Mutating a minibinder against the acyl-CoA thioesterase FadM

The target was the bacterial acyl-CoA thioesterase FadM: MARVEIPLPDTFLFETALDIRVGDINYGGHMGNDAILTLAQEARIRFLRQSGYTEMDVDGVGIIMADAAIRYIAEARHGDRLRFRIGIGDLSRCGLELIYQATDDRTGKEVARLKTGIVFFDYGHRKVVPIPESFAARFCR

The starting binder had this sequence: GYYSIVIRFDLALLEAIFRVLDEPDDDDDDDDVFEKVEEALIAHLDGGDKPASEDEKRLYIALARHFARQYRAAARRARR

Computed backbone of the complex, before any changes:
Amino acid sequence: MARVEIPLPDTFLFETALDIRVGDINYGGHMGNDAILTLAQEARIRFLRQSGYTEMDVDGVGIIMADAAIRYIAEARHGDRLRFRIGIGDLSRCGLELIYQATDDRTGKEVARLKTGIVFFDYGHRKVVPIPESFAARFCR
Amino acid sequence: GYYSIVIRFDLALLEAIFRVLDEPDDDDDDDDVFEKVEEALIAHLDGGDKPASEDEKRLYIALARHFARQYRAAARRARR
């Protein structure tokens, strides 16, 4: 696949800045492909924490990432600082898309976009469940 | 450098990973658990649509490790 479109949401709900650490860098000195998912996860954790949630506990159920699409636009190196902005994309009964835009915090240059399909998951019963009402009321209308 | 990667984590893959994570004893070493999870992931992908690239494969592995870490934390918390 040569290209994926990831339209940005009308509104971003959250932003945070993350430093690129030595563990994020591959052998060639560039941010590794899997590192952007890890940075996006940190940003998502901070977004959830702002509302008293964790990835393990949104009103008694967890969230898992059911899919991901990543658009790499520019390289990032150790010592760079990325600003992640998070918004919501499409909704379903049991999940939603989170949209992330990562920019170089100093220059504003876009580095990457991500879309993660999030589903709500009851670890006790091992089932996908509907979006919790508190989460929906807060972020989904 | 511009390119795109798309991956998907379906319920059948999660069920295969659950079987590894439900082993009778708690794994004392995260690396051992991650190796077993990686093996289950690869076996599942061989039975279906293979990753299009090594980059997709690495992302699948990263997601599987992330899920395994969260599941182990939830299991430990539930036993307290």

All structures and changes in binding described here were computed rather than measured.

The first trial changed binder Tyr3 to Asn and Arg77 to Lys, and the prediction classed the pair as affinity-neutral. Tyr3, in the binder's first strand, had hydrogen-bonded to target Asn33 and rested against target Tyr72. Asn3 kept only the backbone hydrogen bond to Tyr72, which needs no particular side chain. In the third helix, Arg77 had grazed target Met56, whereas Lys77 formed a salt bridge with target Asp57. Gain and loss may have cancelled, or both may have been small. The starting design remained the current lead.

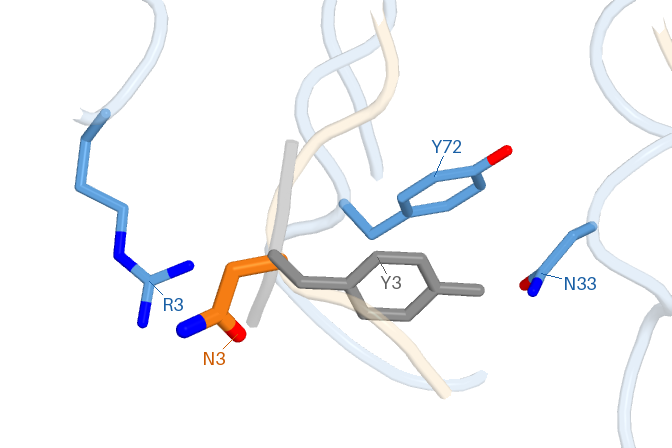
Binder Tyr3 to Asn, with the old side chain in gray, the new one in orange, and target Arg3, Asn33 and Tyr72 in blue. These views use one predicted model apiece and draw its polar contacts as dashes; the text follows the consensus of the predictions, so the two can differ.

Against the current lead, the second trial's Phe67 to Tyr and Tyr71 to His were predicted to lose on binding. Both original rings projected from the third helix onto target Tyr123, with Phe67 also meeting target Ile64 and Tyr71 hydrogen-bonding to target Arg126. The variant could not be placed reliably on the target. More polar rings may suit this largely hydrophobic patch poorly, but neither mutation was tested alone.

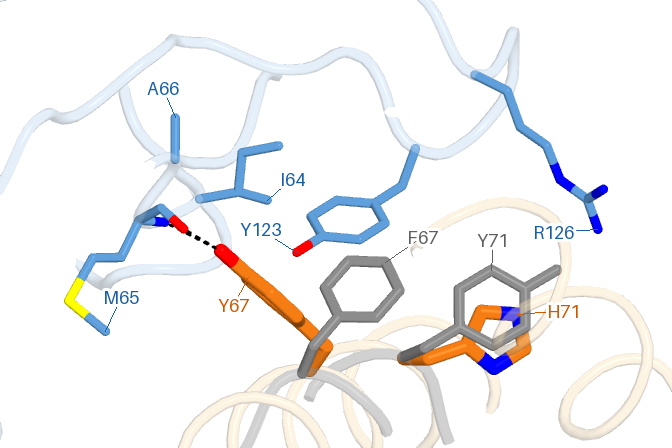
Binder Phe67 to Tyr and Tyr71 to His, with target Ile64, Met65, Ala66, Tyr123 and Arg126.

The third trial combined Tyr3 to Glu with Tyr71 to Phe, and this variant ranked level with the current lead for predicted binding. Its position on the target was uncertain, leaving its contacts unknown. Phenylalanine retains tyrosine's ring without the hydroxyl, so the tie hinted that packing against target Tyr123 mattered more at binder position 71 than the hydrogen bond to target Arg126.

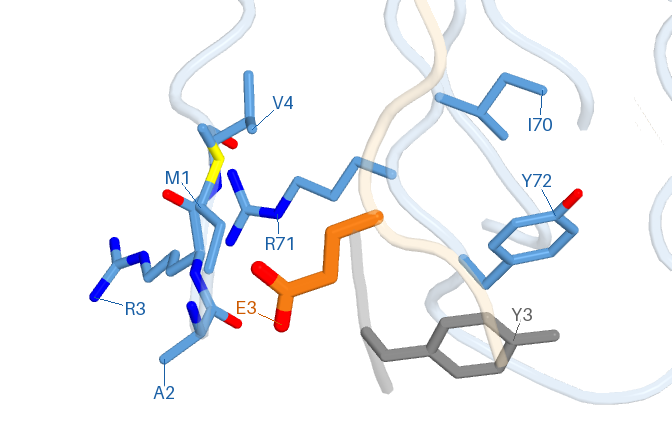
Binder Tyr3 to Glu, with the variant laid onto the earlier design's pose, beside target residues including Arg3, Val4, Ile70 and Tyr72.

In the fourth trial, a binder carrying Ile5 to Met and Arg8 to Thr was modelled to engage the target about as strongly as the current lead did. Met5 preserved the backbone hydrogen bond to target Ile70 and the packing on target Tyr72, and Thr8 lay against target Asp67 as the arginine had. Binder Ser4 and Ile7 lost their packing on target Arg3 and Ala68, respectively. A strand held through its backbone could plausibly absorb such changes.

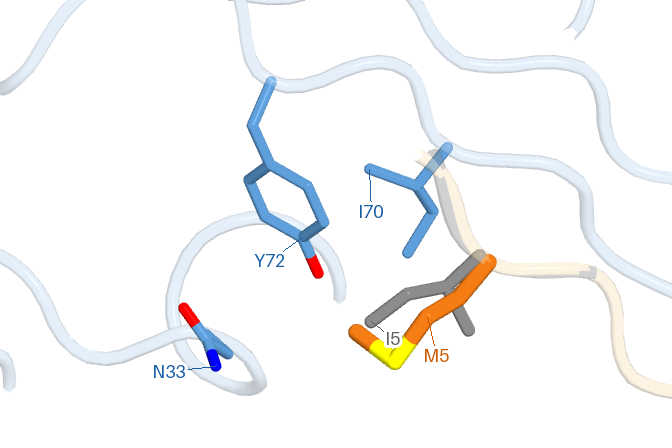
Binder Ile5 to Met, with target Asn33, Ile70 and Tyr72.

Following Tyr3 to Gly and Ile5 to Val in the fifth trial, the binder was expected to bind about as strongly as before. Both original side chains had leaned on target Tyr72. No dependable model of the new complex emerged, but removing one side chain and shortening the other without evident cost suggested that this packing contributed little.

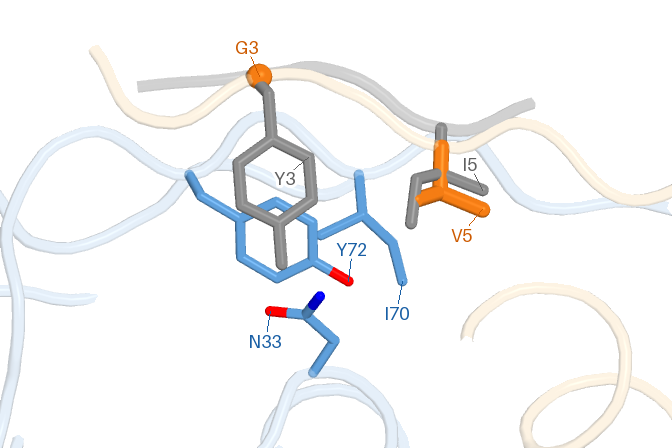
Binder Ile5 to Val and Tyr3 to Gly, with target Asn33, Ile70 and Tyr72.

The sixth trial's mutation, Leu11 to Trp, left the binder neither more nor less potent in predicted binding. Leu11, in the first helix, had made no consistent contact with the target. The much larger tryptophan only brushed target Phe121 and Arg126, while binder Ala73 came to rest on target Met56. The added ring probably buried too little surface to matter.

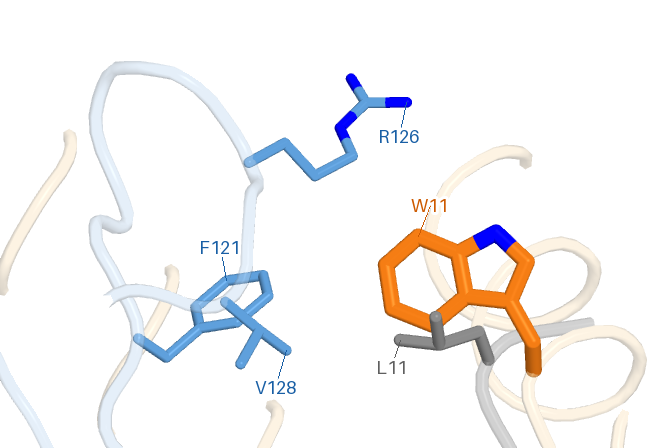
Binder Leu11 to Trp, with target Phe121, Arg126 and Val128.

The seventh trial paired Tyr3 to Ala with Asp22 to Glu and was computed to be affinity-reducing. Asp22, in the first helix, had formed a salt bridge with target Arg126, and Tyr3 had contacted target Asn33 and Tyr72. The new contacts could not be established. Because variants with Asn, Glu or Gly at position 3 had all tied, suspicion fell on Glu22, whose extra methylene might misplace the charge, although the trial did not isolate it.

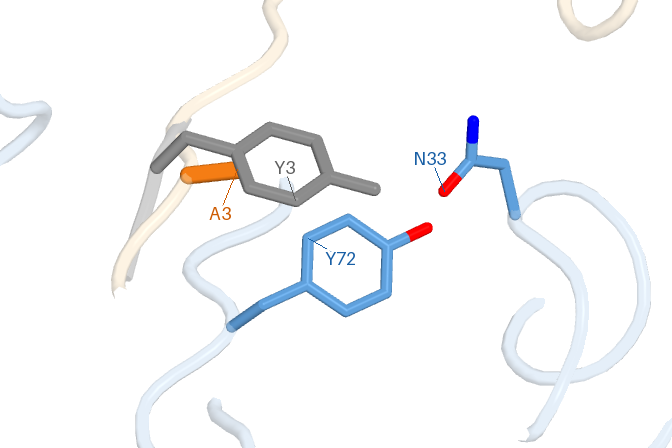
Binder Tyr3 to Ala, with target Asn33 and Tyr72.

In the eighth trial, Phe18 to Met and His44 to Tyr were predicted to win on binding against the current lead. Phe18, in the first helix, had touched target Phe121 and Arg126, whereas Met18 touched only Phe121. Position 44, in the second helix, had no stable target contact before or after. Binder Tyr2 gained a backbone hydrogen bond to target Tyr72 and binder Val6 settled on target Ala69, while binder Ser4 left target Arg3. Flexible methionine may have let the strand seat better, but the contacts did not reveal which mutation helped. Both were carried forward into the new lead.

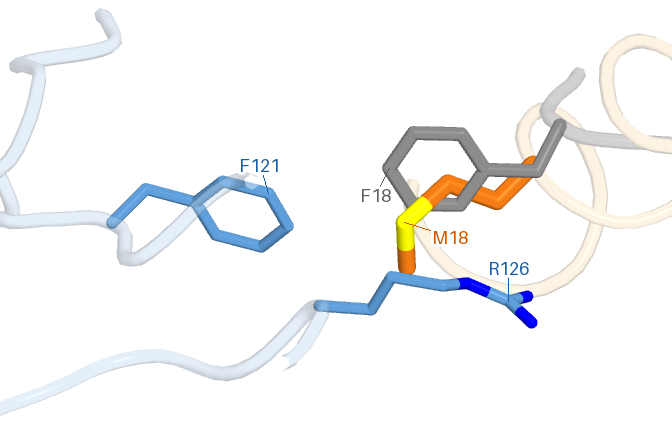
Binder Phe18 to Met, with target Phe121 and Arg126.

Benchmarked against the current lead, the ninth trial's variant, Asp22 to Trp with Tyr71 to Gln, ranked far lower for predicted binding. Both original residues had bonded to target Arg126, and Tyr71 had also packed against target Tyr123. The variant had no trustworthy placement. Tryptophan cannot form a salt bridge and glutamine has no ring, so either loss, or the tryptophan's bulk, could have been responsible.

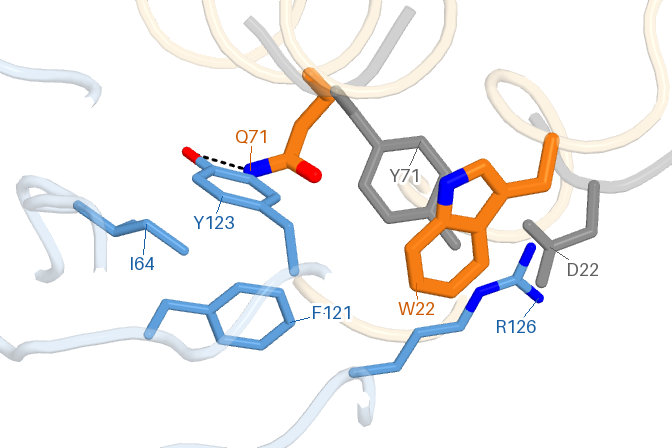
Binder Tyr71 to Gln and Asp22 to Trp, with target Ile64, Phe121, Tyr123 and Arg126.

The tenth trial introduced Gly1 to Ser and Asp55 to Ala, and the variant was modelled to engage the target more strongly than the current lead did. Gly1 had skimmed the target around Arg3 and Tyr72, while Ser1 made no lasting contact. In the third helix, Asp55 had hydrogen-bonded to target Asn33, and Ala55 did so through its backbone. Binder Tyr2 lost its backbone bond to target Tyr72. Removing a negative charge near target Asp34 may have helped, though the contacts showed no clear gain and the mutations were not separated. This variant became the current lead.

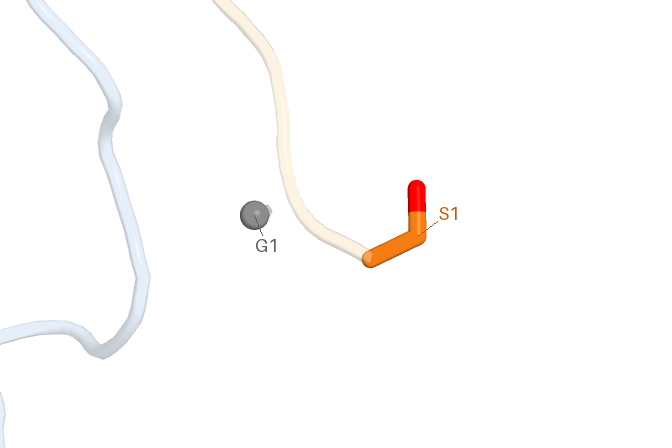
Binder Gly1 to Ser, with the old binder laid onto the new pose and no target residue close enough to draw.

After Phe9 to Asp and Arg58 to Lys in the eleventh trial, the binder was expected to bind far more weakly. Phe9, in the loop after the strand, had packed on target Ala66 and shared a backbone hydrogen bond with it, but Asp9 scarcely reached target Ala66 and Asp67. Arg58, in the third helix, had hydrogen-bonded to target Asn33 and lain against target Asp34, and Lys58 held neither. Other packing shifted, with binder Val6, Ile7 and Leu59 losing contacts and Met18, Leu63 and Phe67 gaining some. Repulsion from target Asp67 and lysine's shorter reach were both plausible causes.

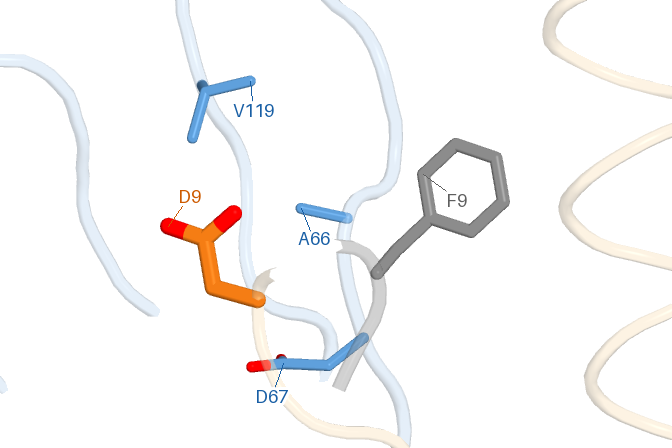
Binder Phe9 to Asp, with the old binder laid onto the new pose, beside target Ala66, Asp67 and Val119.

In the twelfth trial, Leu63 to Glu rendered the binder far more potent in predicted binding. Leu63, in the third helix, had packed against target Leu37 and Met65. Glu63 still lay against Met65 and added a hydrogen bond to target Gln41. Nearby, the backbone of binder Ala62 also bonded to Gln41, and binder His66 reached target Ile45. Binder Met18 gained contact with target Tyr123 as binder Ala74 lost it, and binder Phe67 left target Ile64. Glutamate apparently suited a site of mixed character, offering methylenes to the methionine and a carboxylate to the glutamine's amide. The mutation joined the current lead.

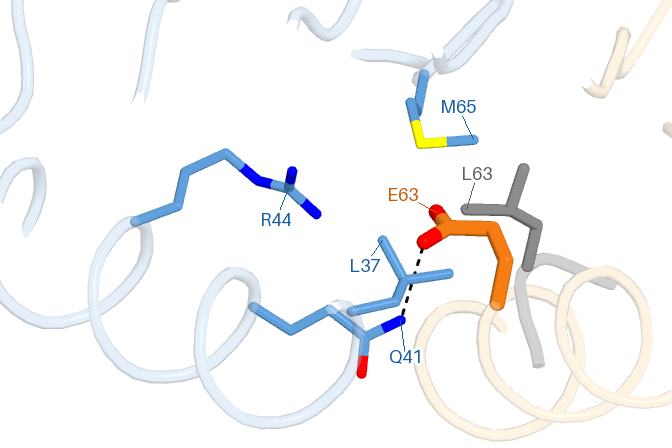
Binder Leu63 to Glu, with target Leu37, Gln41, Arg44 and Met65.

The thirteenth trial, Ile7 to Leu with Glu63 to Asp, was predicted to be strongly affinity-reducing. Leu7 kept the strand's backbone bond to target Ala68 but lost isoleucine's packing on target Met65. Asp63 only grazed Met65 and no longer bonded to target Gln41. Contacts along the strand rearranged, and binder Met18 left target Tyr123 and Arg126. Neither mutation altered charge, so reach and shape around target Met65 and Gln41 probably mattered, though the share of each mutation was unknown.

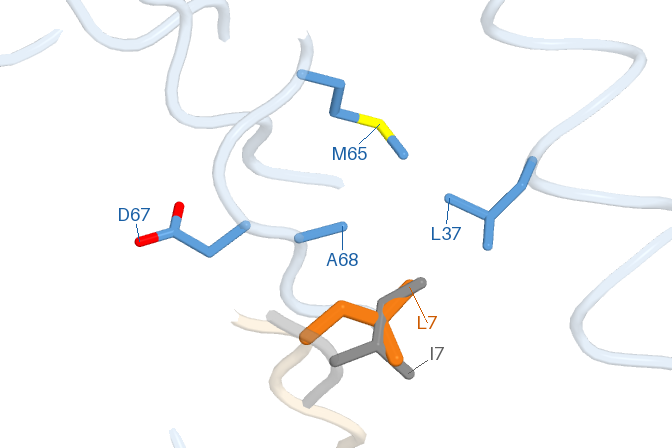
Binder Ile7 to Leu, with target Leu37, Met65, Asp67 and Ala68.

Set against the current lead, Ala62 to Gln and His66 to Arg in the fourteenth trial were expected to lose on binding. Gln62 exchanged alanine's backbone bond to target Gln41 for hydrogen bonds to target Thr38 and the Asp34 backbone, and packed on target Asp34 and Leu37. His66 had fitted against target Gln41, Ile45 and Glu55, hydrogen-bonding to the last. Arg66 kept Gln41 and formed a salt bridge with Glu55, but lost Ile45 and brought its positive charge close to target Arg44. That repulsion, with losses such as binder Leu14 leaving target Ile64, may have outweighed the new bonds.

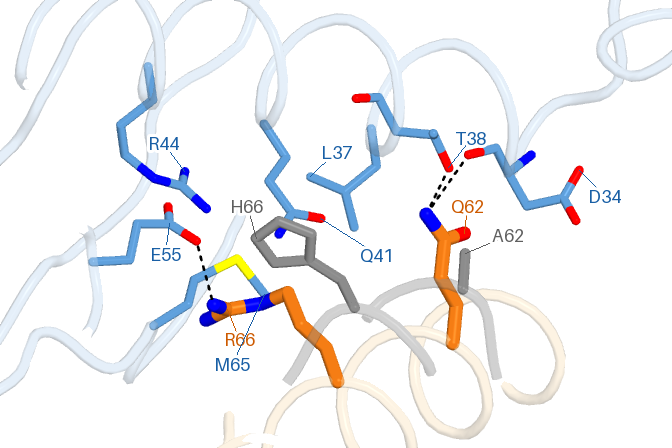
Binder His66 to Arg and Ala62 to Gln, with target residues including Asp34, Thr38, Gln41, Arg44 and Glu55.

Compared with the current lead, the fifteenth trial's Phe9 to Met variant ranked about equally for computed binding. Met9 gave up the ring's packing on target Met65 and Ala66 but retained the backbone hydrogen bond to Ala66. Since the earlier Asp9 variant had lost that bond, backbone pairing seemed more important here than an aromatic side chain.

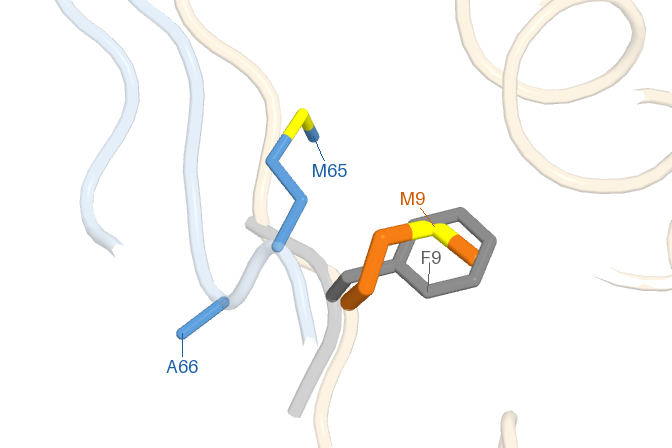
Binder Phe9 to Met, with target Met65 and Ala66.

The Ala55 to Leu variant of the sixteenth trial was modelled to engage the target less strongly than the current lead did. Leucine pressed against target Asn33, and the backbone hydrogen bond to that residue disappeared. New contacts from binder Tyr2 to target Arg3 and Tyr72 evidently did not compensate. Both Asp55 and Ala55 had hydrogen-bonded to target Asn33, so a bulky nonpolar group may have obstructed a useful polar contact.

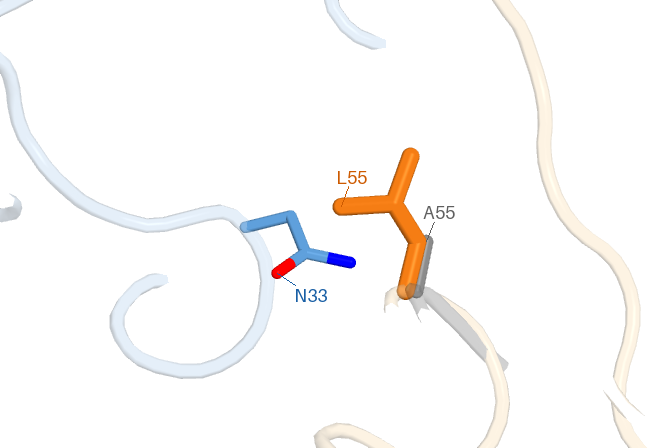
Binder Ala55 to Leu, with target Asn33.

Following Leu41 to Met in the seventeenth trial, predicted binding was about as strong as before. Neither side chain at this second-helix position made persistent contact with the target, which was consistent with the tie. Binder Phe9 lost its packing on target Ala66, again without apparent cost.

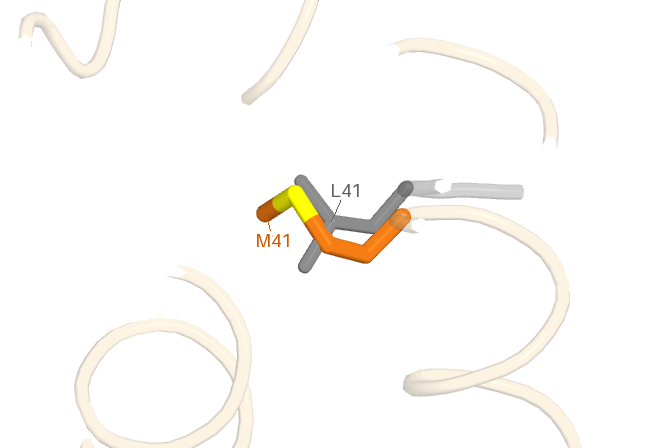
Binder Leu41 to Met, with no target residue near enough to draw.

In the eighteenth trial, Tyr2 to Val made the binder neither more nor less potent in computed binding. Tyr2 had formed a backbone hydrogen bond with target Tyr72, whereas Val2 rested on target Arg71. That bond had come and gone in earlier leads, suggesting that this end of the strand was loosely held.

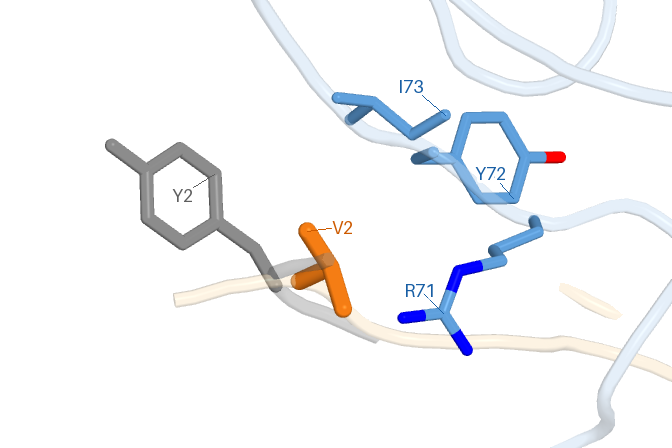
Binder Tyr2 to Val, with target Arg71, Tyr72 and Ile73.

The nineteenth trial changed Ser4 to Thr and Glu15 to Asn, a pair predicted to be affinity-neutral. Ser4 had lain against target Val4 and Arg71, and Thr4 lay against target Ile70 and Arg71. In the first helix, Glu15 had no regular partner on the target, and Asn15 only brushed target Arg126. Such small exchanges probably changed little, and neither mutation was kept.

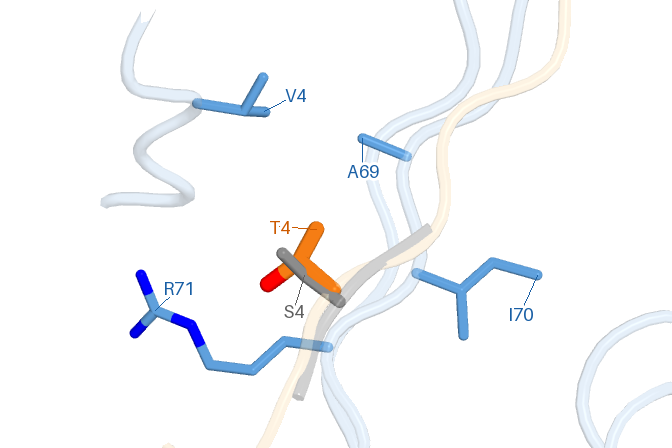
Binder Ser4 to Thr, with target Val4, Ala69, Ile70 and Arg71.

The best design overall came from the twelfth trial and carried Gly1 to Ser, Phe18 to Met, His44 to Tyr, Asp55 to Ala and Leu63 to Glu. It ranked far above the starting binder for predicted binding, and its interface was modelled with confidence.

Its sequence was: SYYSIVIRFDLALLEAIMRVLDEPDDDDDDDDVFEKVEEALIAYLDGGDKPASEAEKRLYIAEARHFARQYRAAARRARR

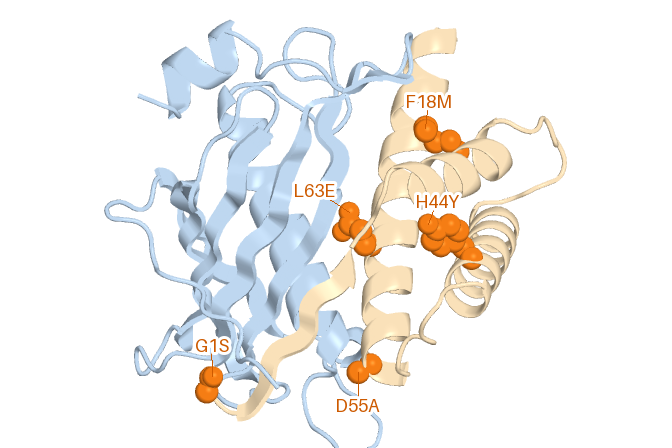
The whole final complex, with the target in pale blue, the binder in pale orange and the side chains that differ from the start as orange spheres.

Taken together, the predictions favored a binder whose first strand and following loop paired, backbone to backbone, with target Ala66, Ala68, Ile70 and Tyr72. Side chains at binder positions 2 to 5 and 8 tolerated change, as did Phe9 when replaced by another hydrophobic residue, methionine. Ile7, resting on target Met65, appeared worth keeping. Along the third helix, the clearest preference was for Glu63, long enough to pack on target Met65 while bonding to target Gln41. The favored design also had small alanines at 55 and 62, Arg58 and Leu59 against target Asp34, and His66 against target Ile45 and Glu55. Around target Phe121, Tyr123 and Arg126, it offered hydrophobic Met18, aromatic rings at 67 and 71, and the negative charge of Asp22.

The predictions disfavored a bulky leucine at binder position 55. Less certainly, because these mutations came in pairs, they also argued against an acid at 9, leucine at 7, a shorter side chain at 58 or 63, glutamine at 62, arginine at 66 near target Arg44, replacing Asp22, and more polar residues at 67 and 71.